The surface this binder covers, on a bacterial DNA cytosine methyltransferase (the sequence may be one domain of it), combines an exposed strand, a greasy pocket between helices, and a prominent tryptophan. The enzyme family adds methyl groups to cytosines in DNA. The structures and the changes in binding described here were all computed; nothing was measured.

The target sequence: MQDANYKMMKTNKQLIGIDLFAGAGGLSLGAEMAGISMRYAVEADAYAAASYKRNFKNATVFCEDIRKLSADKLNTQPVFIIMGGPPCQGFSLSNTKTRDMSNPNNRMFEEFLRFVDKIAPTWFVFENVYG
The starting binder, 79 residues: MHGMLYVGMRKPEDDDDGDKKVYWVLTIGPDNADEDLEKLEEEAEKIYKDDVEYELKTLIKFVDKILDKAKEAIEELES

In the starting model, the binder's first strand paired backbone to backbone with the target's strand from F124 to N128. Its second helix laid F62 into a pocket lined by the target's L27, G30, A31, I36, I81 and M83. Between the two, L40, A44, L56 and L59 gathered around the target's W123.

The first step combined M4L and Y6I, both on strand 1, with G18P in a loop. This form of the binder was predicted to grip the target more tightly, and all three mutations were carried forward. L4 kept its backbone pairing with the target's N128, and I6 kept both its pairing with F126 and its packing on F109 and F126. P18, like G18, touched nothing, while the binder's Y48 newly reached W123. The contacts at the mutated positions hardly changed, so they don't explain the gain.

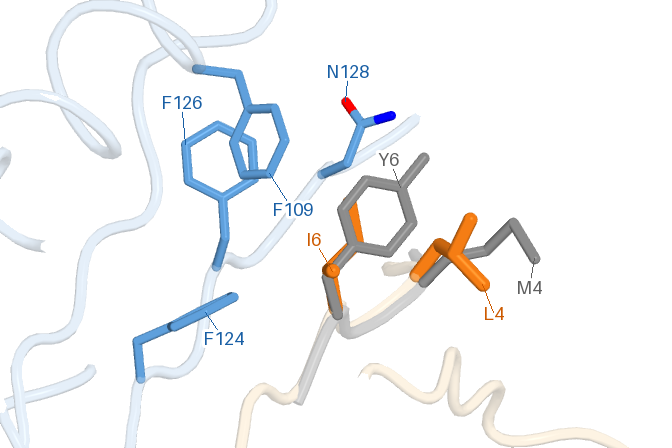
Binder mutations Y6I and M4L near the target's F109, F124, F126 and N128, with the old side chains in gray, the new ones in orange and the target's residues in blue. Only one of the repeated predictions is pictured each time, with dashes for its possible hydrogen bonds; the description keeps to bonds found in a majority of the models.

The next step made E55R, L59Q and K69Q, all on helix 2. Basically, the set pushed predicted binding sharply downward, and the running best stayed put. E55 had formed a salt bridge with the target's K13 and packed on L15 and F80; R55 only brushed the target's M9. Q59 left W123 for F80, and Q69 settled on G30. Placing a positive arginine near a positive lysine probably hurt, though the other two mutations may share the blame.

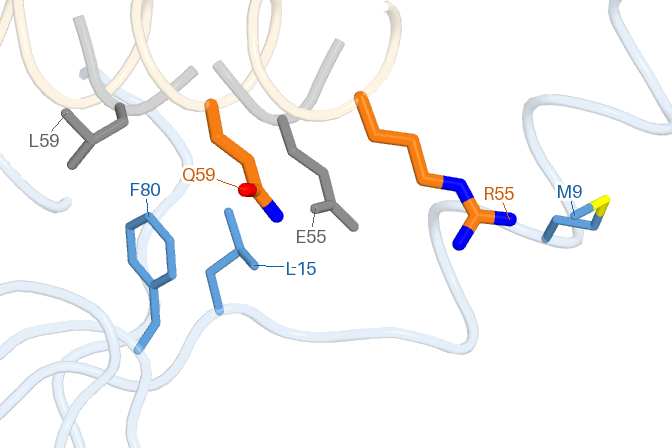
Binder mutations E55R and L59Q near the target's M9, L15 and F80, with the old binder laid onto the new pose.

G3Q and L4M on strand 1, K21I in a loop and L40A on helix 1 came next. Together they left the binder a far weaker one by prediction, and they were dropped. Before, L4 had paired with N128, K21's side chain had hydrogen-bonded to the backbone of D117 while packing on A120, and L40 had packed on W123. The model of the new version was too uncertain to read any contacts from, so the cause stays open.

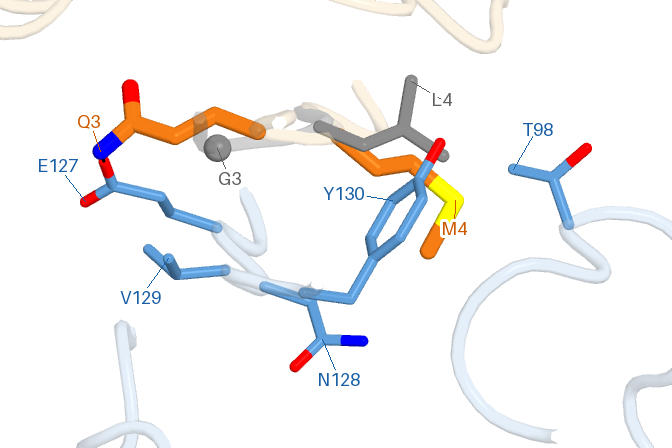
Binder mutations L4M and G3Q near the target's T98, E127, N128, V129 and Y130.

When L5S on strand 1 and Y54L and K61E on helix 2 were introduced into the running best, predicted binding to the target weakened, so none was kept. L5 had packed on the target's E127, which S5 only grazed. Y54 had packed on L15, and L54 touched nothing; E61 kept just a trace of K61's contact with A34. R10 also lost its contacts with A120 and T122, although W24 gained W123. Serine's small, polar side chain likely covered less of the surface than leucine had.

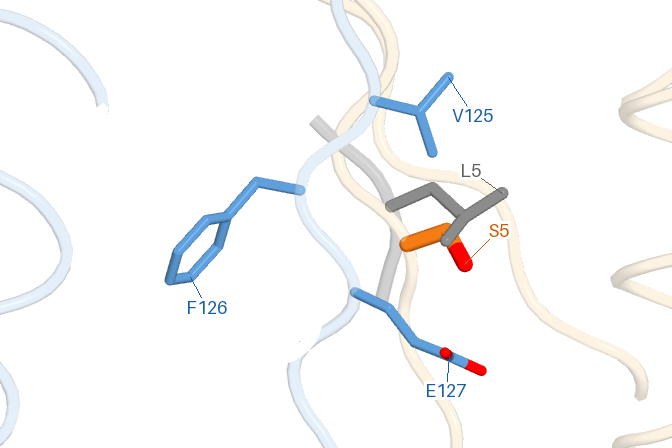
Binder mutation L5S near the target's V125, F126 and E127.

Variant M1R, Y23R, L59V -> a predicted affinity loss, leaving the running best unchanged. These sat in the first loop, strand 2 and helix 2. Y23 had packed on the target's V116, P121 and F124 and hydrogen-bonded through its side chain to P121's backbone; R23 did none of this. R1 lost Y130, though H2 picked it up, and V59 held W123 while adding F80. Losing the aromatic ring at position 23 is a plausible cause, but not an isolated one.

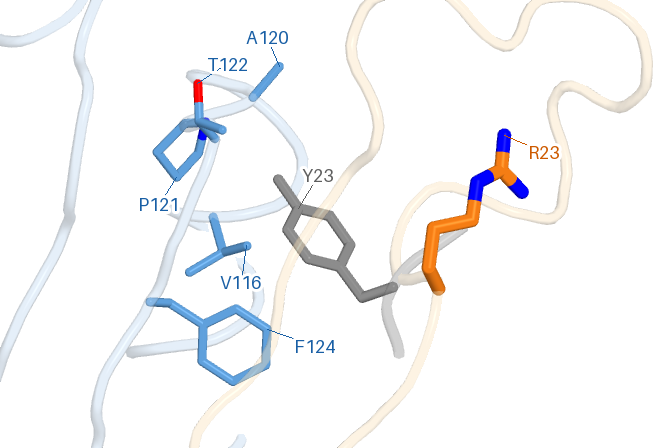
Binder mutation Y23R near the target's V116, A120, P121, T122 and F124.

G3M on strand 1 was then joined by K65M and A70M on helix 2. This form was predicted to grip the target more tightly, and it became the running best. M3 packed on V129, where G3 had barely met N128. M65 kept K65's contacts with G30 and M33, and M70 reached E127, which A70 had not. H2 also gained backbone pairing with Y130, while F62 gave up V125. The longer nonpolar side chains probably buried more surface, but the three gains can't be separated.

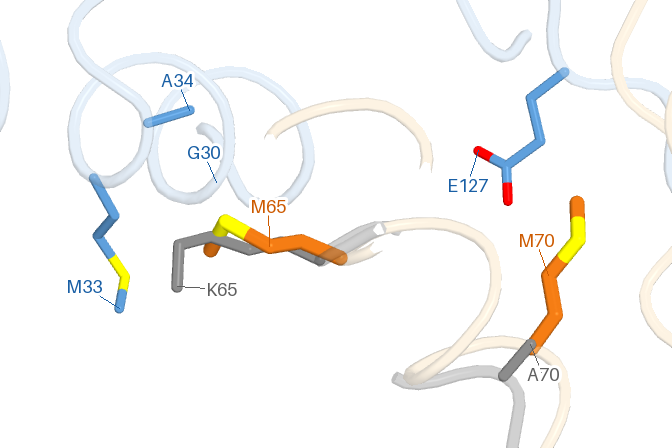
Binder mutations K65M and A70M near the target's G30, M33, A34 and E127.

H2E and M9G on strand 1 were tried with K69R on helix 2. Basically, they pushed predicted binding nowhere, and the running best was retained. E2 kept the backbone pairing with Y130 but not the packing on it. G9 hardly touched W123, which M9 had packed on, and L56 lost that tryptophan too. R69 formed a salt bridge with the target's E127, where K69 had only brushed G26. That new charge pair may have offset the lost packing.

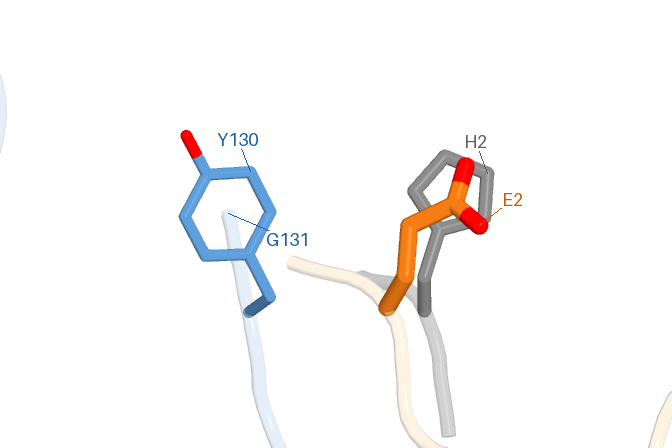
Binder mutation H2E near the target's Y130 and G131.

L40V on helix 1, with L59E and K61R on helix 2, left the binder a much weaker one by prediction, and the running best stood. V40 still packed on W123, but E59 moved from that tryptophan to F80, and R61 lost K61's contact with A34. Y48 and Y54 let go of T122 and L15, while V63 gained W123 and M70 gained L27. A charged glutamate in place of a greasy leucine likely suited the tryptophan poorly.

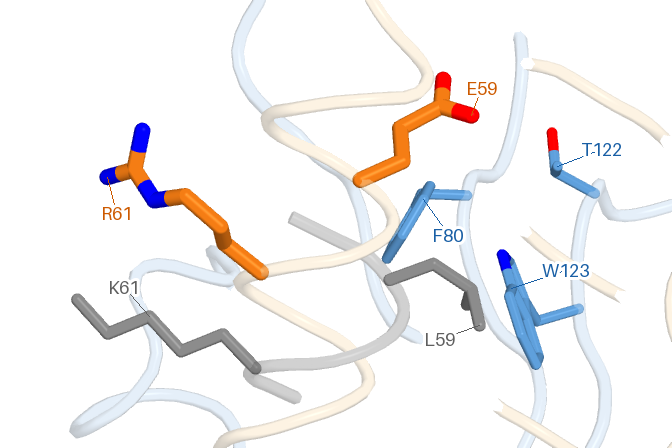
Binder mutations L59E and K61R near the target's F80, T122 and W123, with the old binder laid onto the new pose.

When A44K on helix 1 and K61R and F62Y on helix 2 were introduced into the running best, predicted binding was greatly weakened, and all three were discarded. F62 had filled the pocket of G30, A31, I36, I81 and M83; Y62 packed on L15 and F80 instead. K44 lost W123, as did L40, and R61 lost A34. Tyrosine's added polar hydroxyl probably fits that greasy pocket badly, though K44 and R61 may also have cost binding.

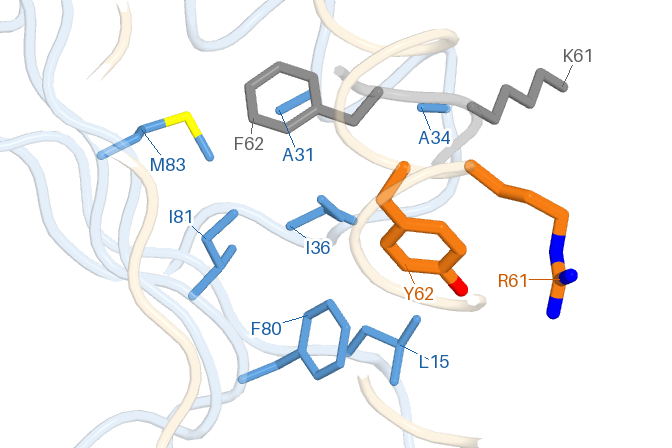
Binder mutations F62Y and K61R near the target's L15, A31, A34, I36, F80, I81 and M83.

Variant Y48R, L59R, F62I -> a large predicted affinity loss, with nothing carried forward. Position 48 is in a loop; the others are on helix 2. R48 lost Y48's contact with T122, and I62 touched none of the pocket that F62 had filled. R59 left W123 for G26 and a salt bridge with E127. The whole binder shifted on the target. Isoleucine, smaller and not aromatic, was probably a poor stand-in for phenylalanine, and the new salt bridge did not make up the difference.

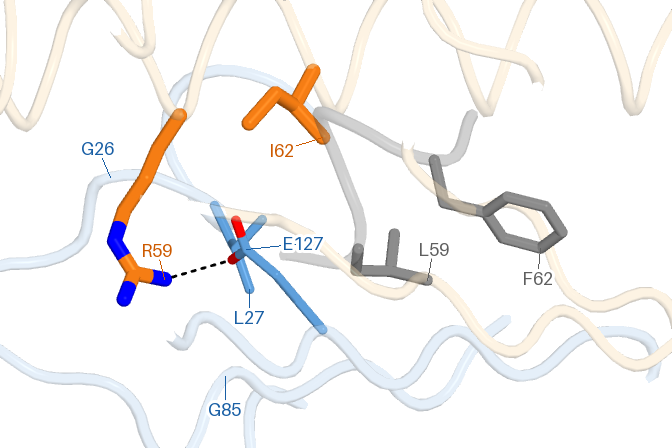
Binder mutations F62I and L59R near the target's G26, L27, G85 and E127, with the old binder laid onto the new pose.

H2E and K69R returned, this time with M1L and D51I in loops. This form was predicted to grip the target more tightly, and all four mutations were carried forward. L1 kept M1's packing on V129, and E2 kept both the pairing with Y130 and the packing on it. I51 just brushed W123, where D51 had touched nothing; R69 made no contact, and Y48 lost T122. So little changed at the interface that the contacts don't account for the gain.

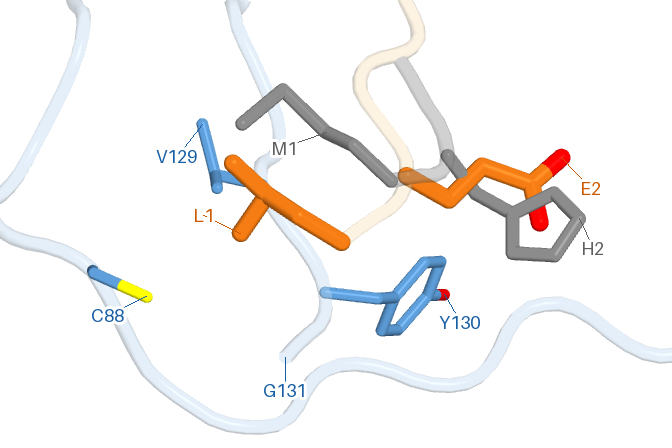
Binder mutations H2E and M1L near the target's C88, V129, Y130 and G131.

V25I on strand 2 was combined with L56D and A73E on helix 2. Basically, the set pushed predicted binding downward, and the running best was kept. L56 had packed on W123; D56 packed on F80 and hydrogen-bonded to W123. I25 lost a faint touch on F124, and E73 gained one on V129. E55 lost its salt bridge with K13, while R69 gained one with E127. Trading leucine's greasy contact for a charged side chain probably cost more than the hydrogen bond returned.

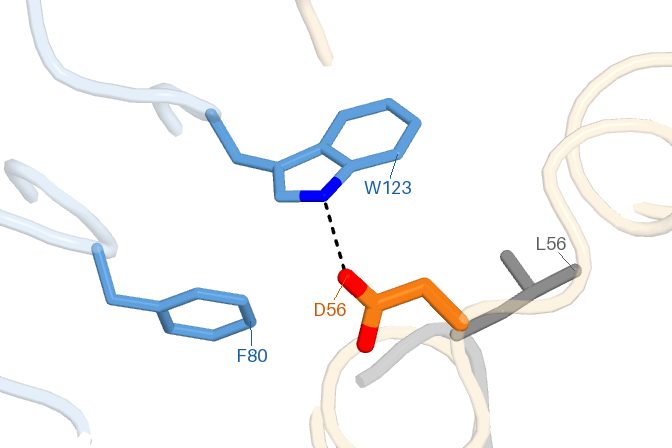
Binder mutation L56D near the target's F80 and W123.

K21P and V22E in a loop, plus Y54H on helix 2, left the binder an equally good one by prediction, so the running best did not change. P21 lost K21's hydrogen bond to D117's backbone and its packing on A120. H54 only skimmed L15, where Y54 had packed on both N12 and L15. Residue 22 was idle before and after. The contacts don't show why these losses came at no net cost.

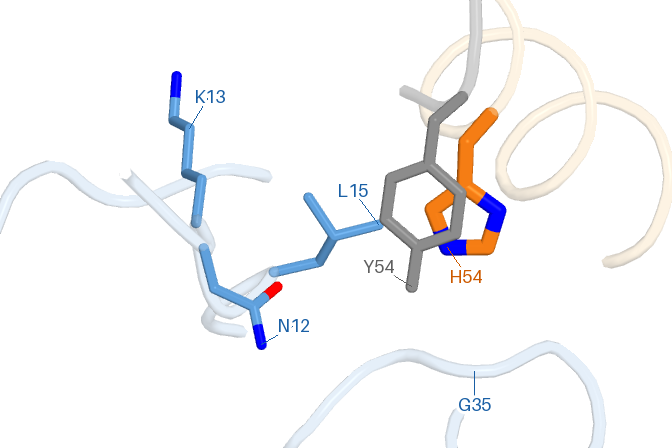
Binder mutation Y54H near the target's N12, K13, L15 and G35.

When K21P was introduced into the running best with L56D, L59P and L77A, all three on helix 2, predicted binding was greatly weakened, and the set was rejected. D56 and P59 both lost W123. P21 packed on F124 instead of A120, and residue 77 made no contact either way. The binder shifted, costing L5, R10 and Y23 their contacts with V125, T122 and V116. Proline tends to disrupt helices, so L59P is a likely contributor.

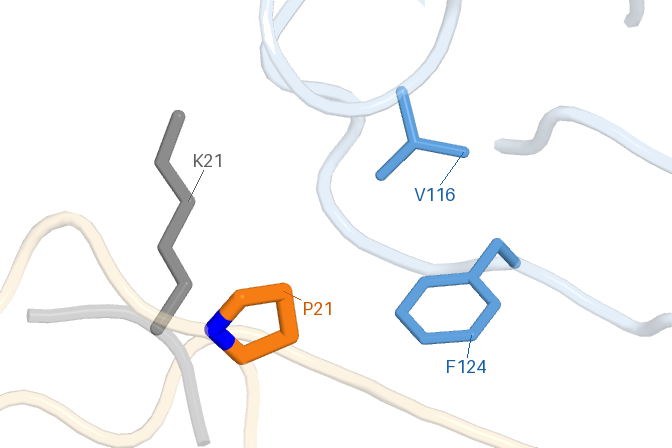
Binder mutation K21P near the target's V116 and F124, with the old binder laid onto the new pose.

Variant E2K, Y54I, L59K -> a large predicted affinity loss, and the running best held. K2, on strand 1, kept E2's pairing with Y130 and its packing there. On helix 2, K59 still packed on W123, but I54 lost N12 and L15. E55 let go of L15 and F80, and L56 let go of W123. The thinner packing around L15 and W123 probably mattered, though no single mutation can be blamed.

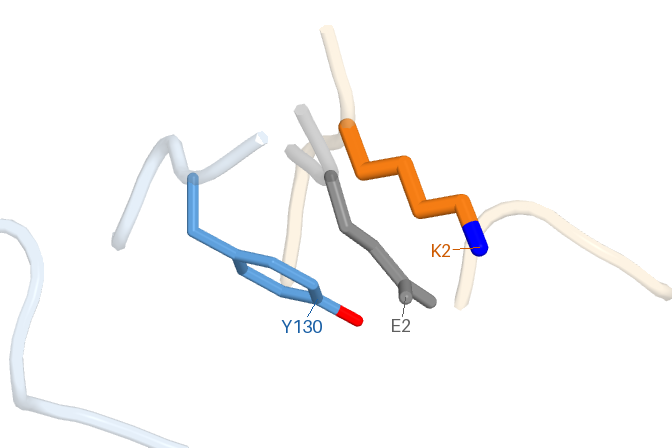
Binder mutation E2K near the target's Y130.

V7A on strand 1, Y23F on strand 2 and L59A on helix 2 were made together. This form was predicted to grip the target far less tightly, and it was not adopted. A7 barely touched V125 and lost W123, both of which V7 had packed on. F23 kept V116 and F124 but, without tyrosine's hydroxyl, lost the hydrogen bond to P121's backbone. A59 still met W123 and added F80. Alanine's smaller side chains probably left the greasy surface less well covered.

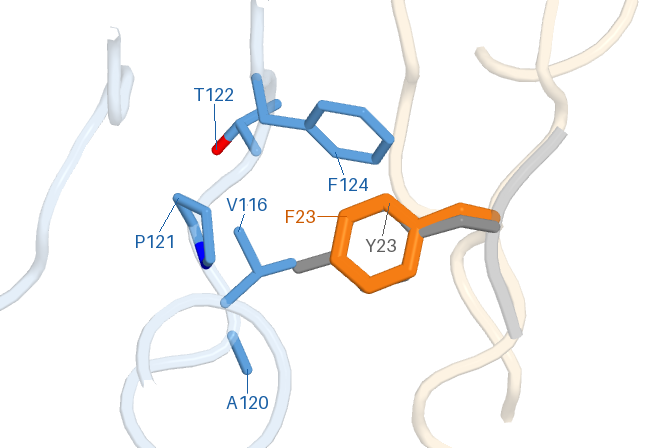
Binder mutation Y23F near the target's V116, A120, P121, T122 and F124.

The best binder overall was therefore the one reached with M1L, H2E, D51I and K69R, built on the two earlier sets of gains. Its predicted binding was far better than the starting design's.

The final binder: LEMLLIVGMRKPEDDDDPDKKVYWVLTIGPDNADEDLEKLEEEAEKIYKDIVEYELKTLIKFVDMILDRMKEAIEELES

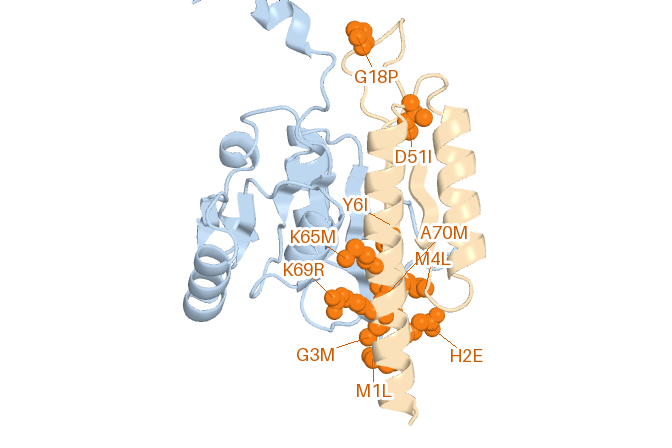
The whole final complex, with the target in pale blue, the binder in pale orange and the side chains that differ from the start as orange spheres.

For the next binder against this target, the predictions favored a nonpolar first strand paired with the target's F124 to Y130. Leucine at 4, isoleucine at 6 and methionine at 3 all belonged to sets that gained, while L5S and V7A fell in sets that lost. Keep F62 in the pocket: both tyrosine and isoleucine there came with large losses. Around W123, keep leucine at 56 and 59. Aspartate at 56 lost twice, and all seven replacements at 59, whether polar, charged or merely smaller, sat in losing sets. L40 and A44 also look worth keeping.

At the edges, tyrosine at 23 offers both a ring and a hydrogen bond, and neither arginine nor phenylalanine came through well. Glutamate at 55 suits the target's K13, and lysine at 61 outlasted both glutamate and arginine. Methionines at 65 and 70 came with a gain. Positions 21 and 54 are less settled: K21P and Y54H shared a set that cost nothing, yet other changes at both positions fell in losing sets. Above all, avoid putting charge against W123 or reshaping the side chain in the pocket. Because every mutation was tried in company, these are leanings of the predictions, not isolated effects.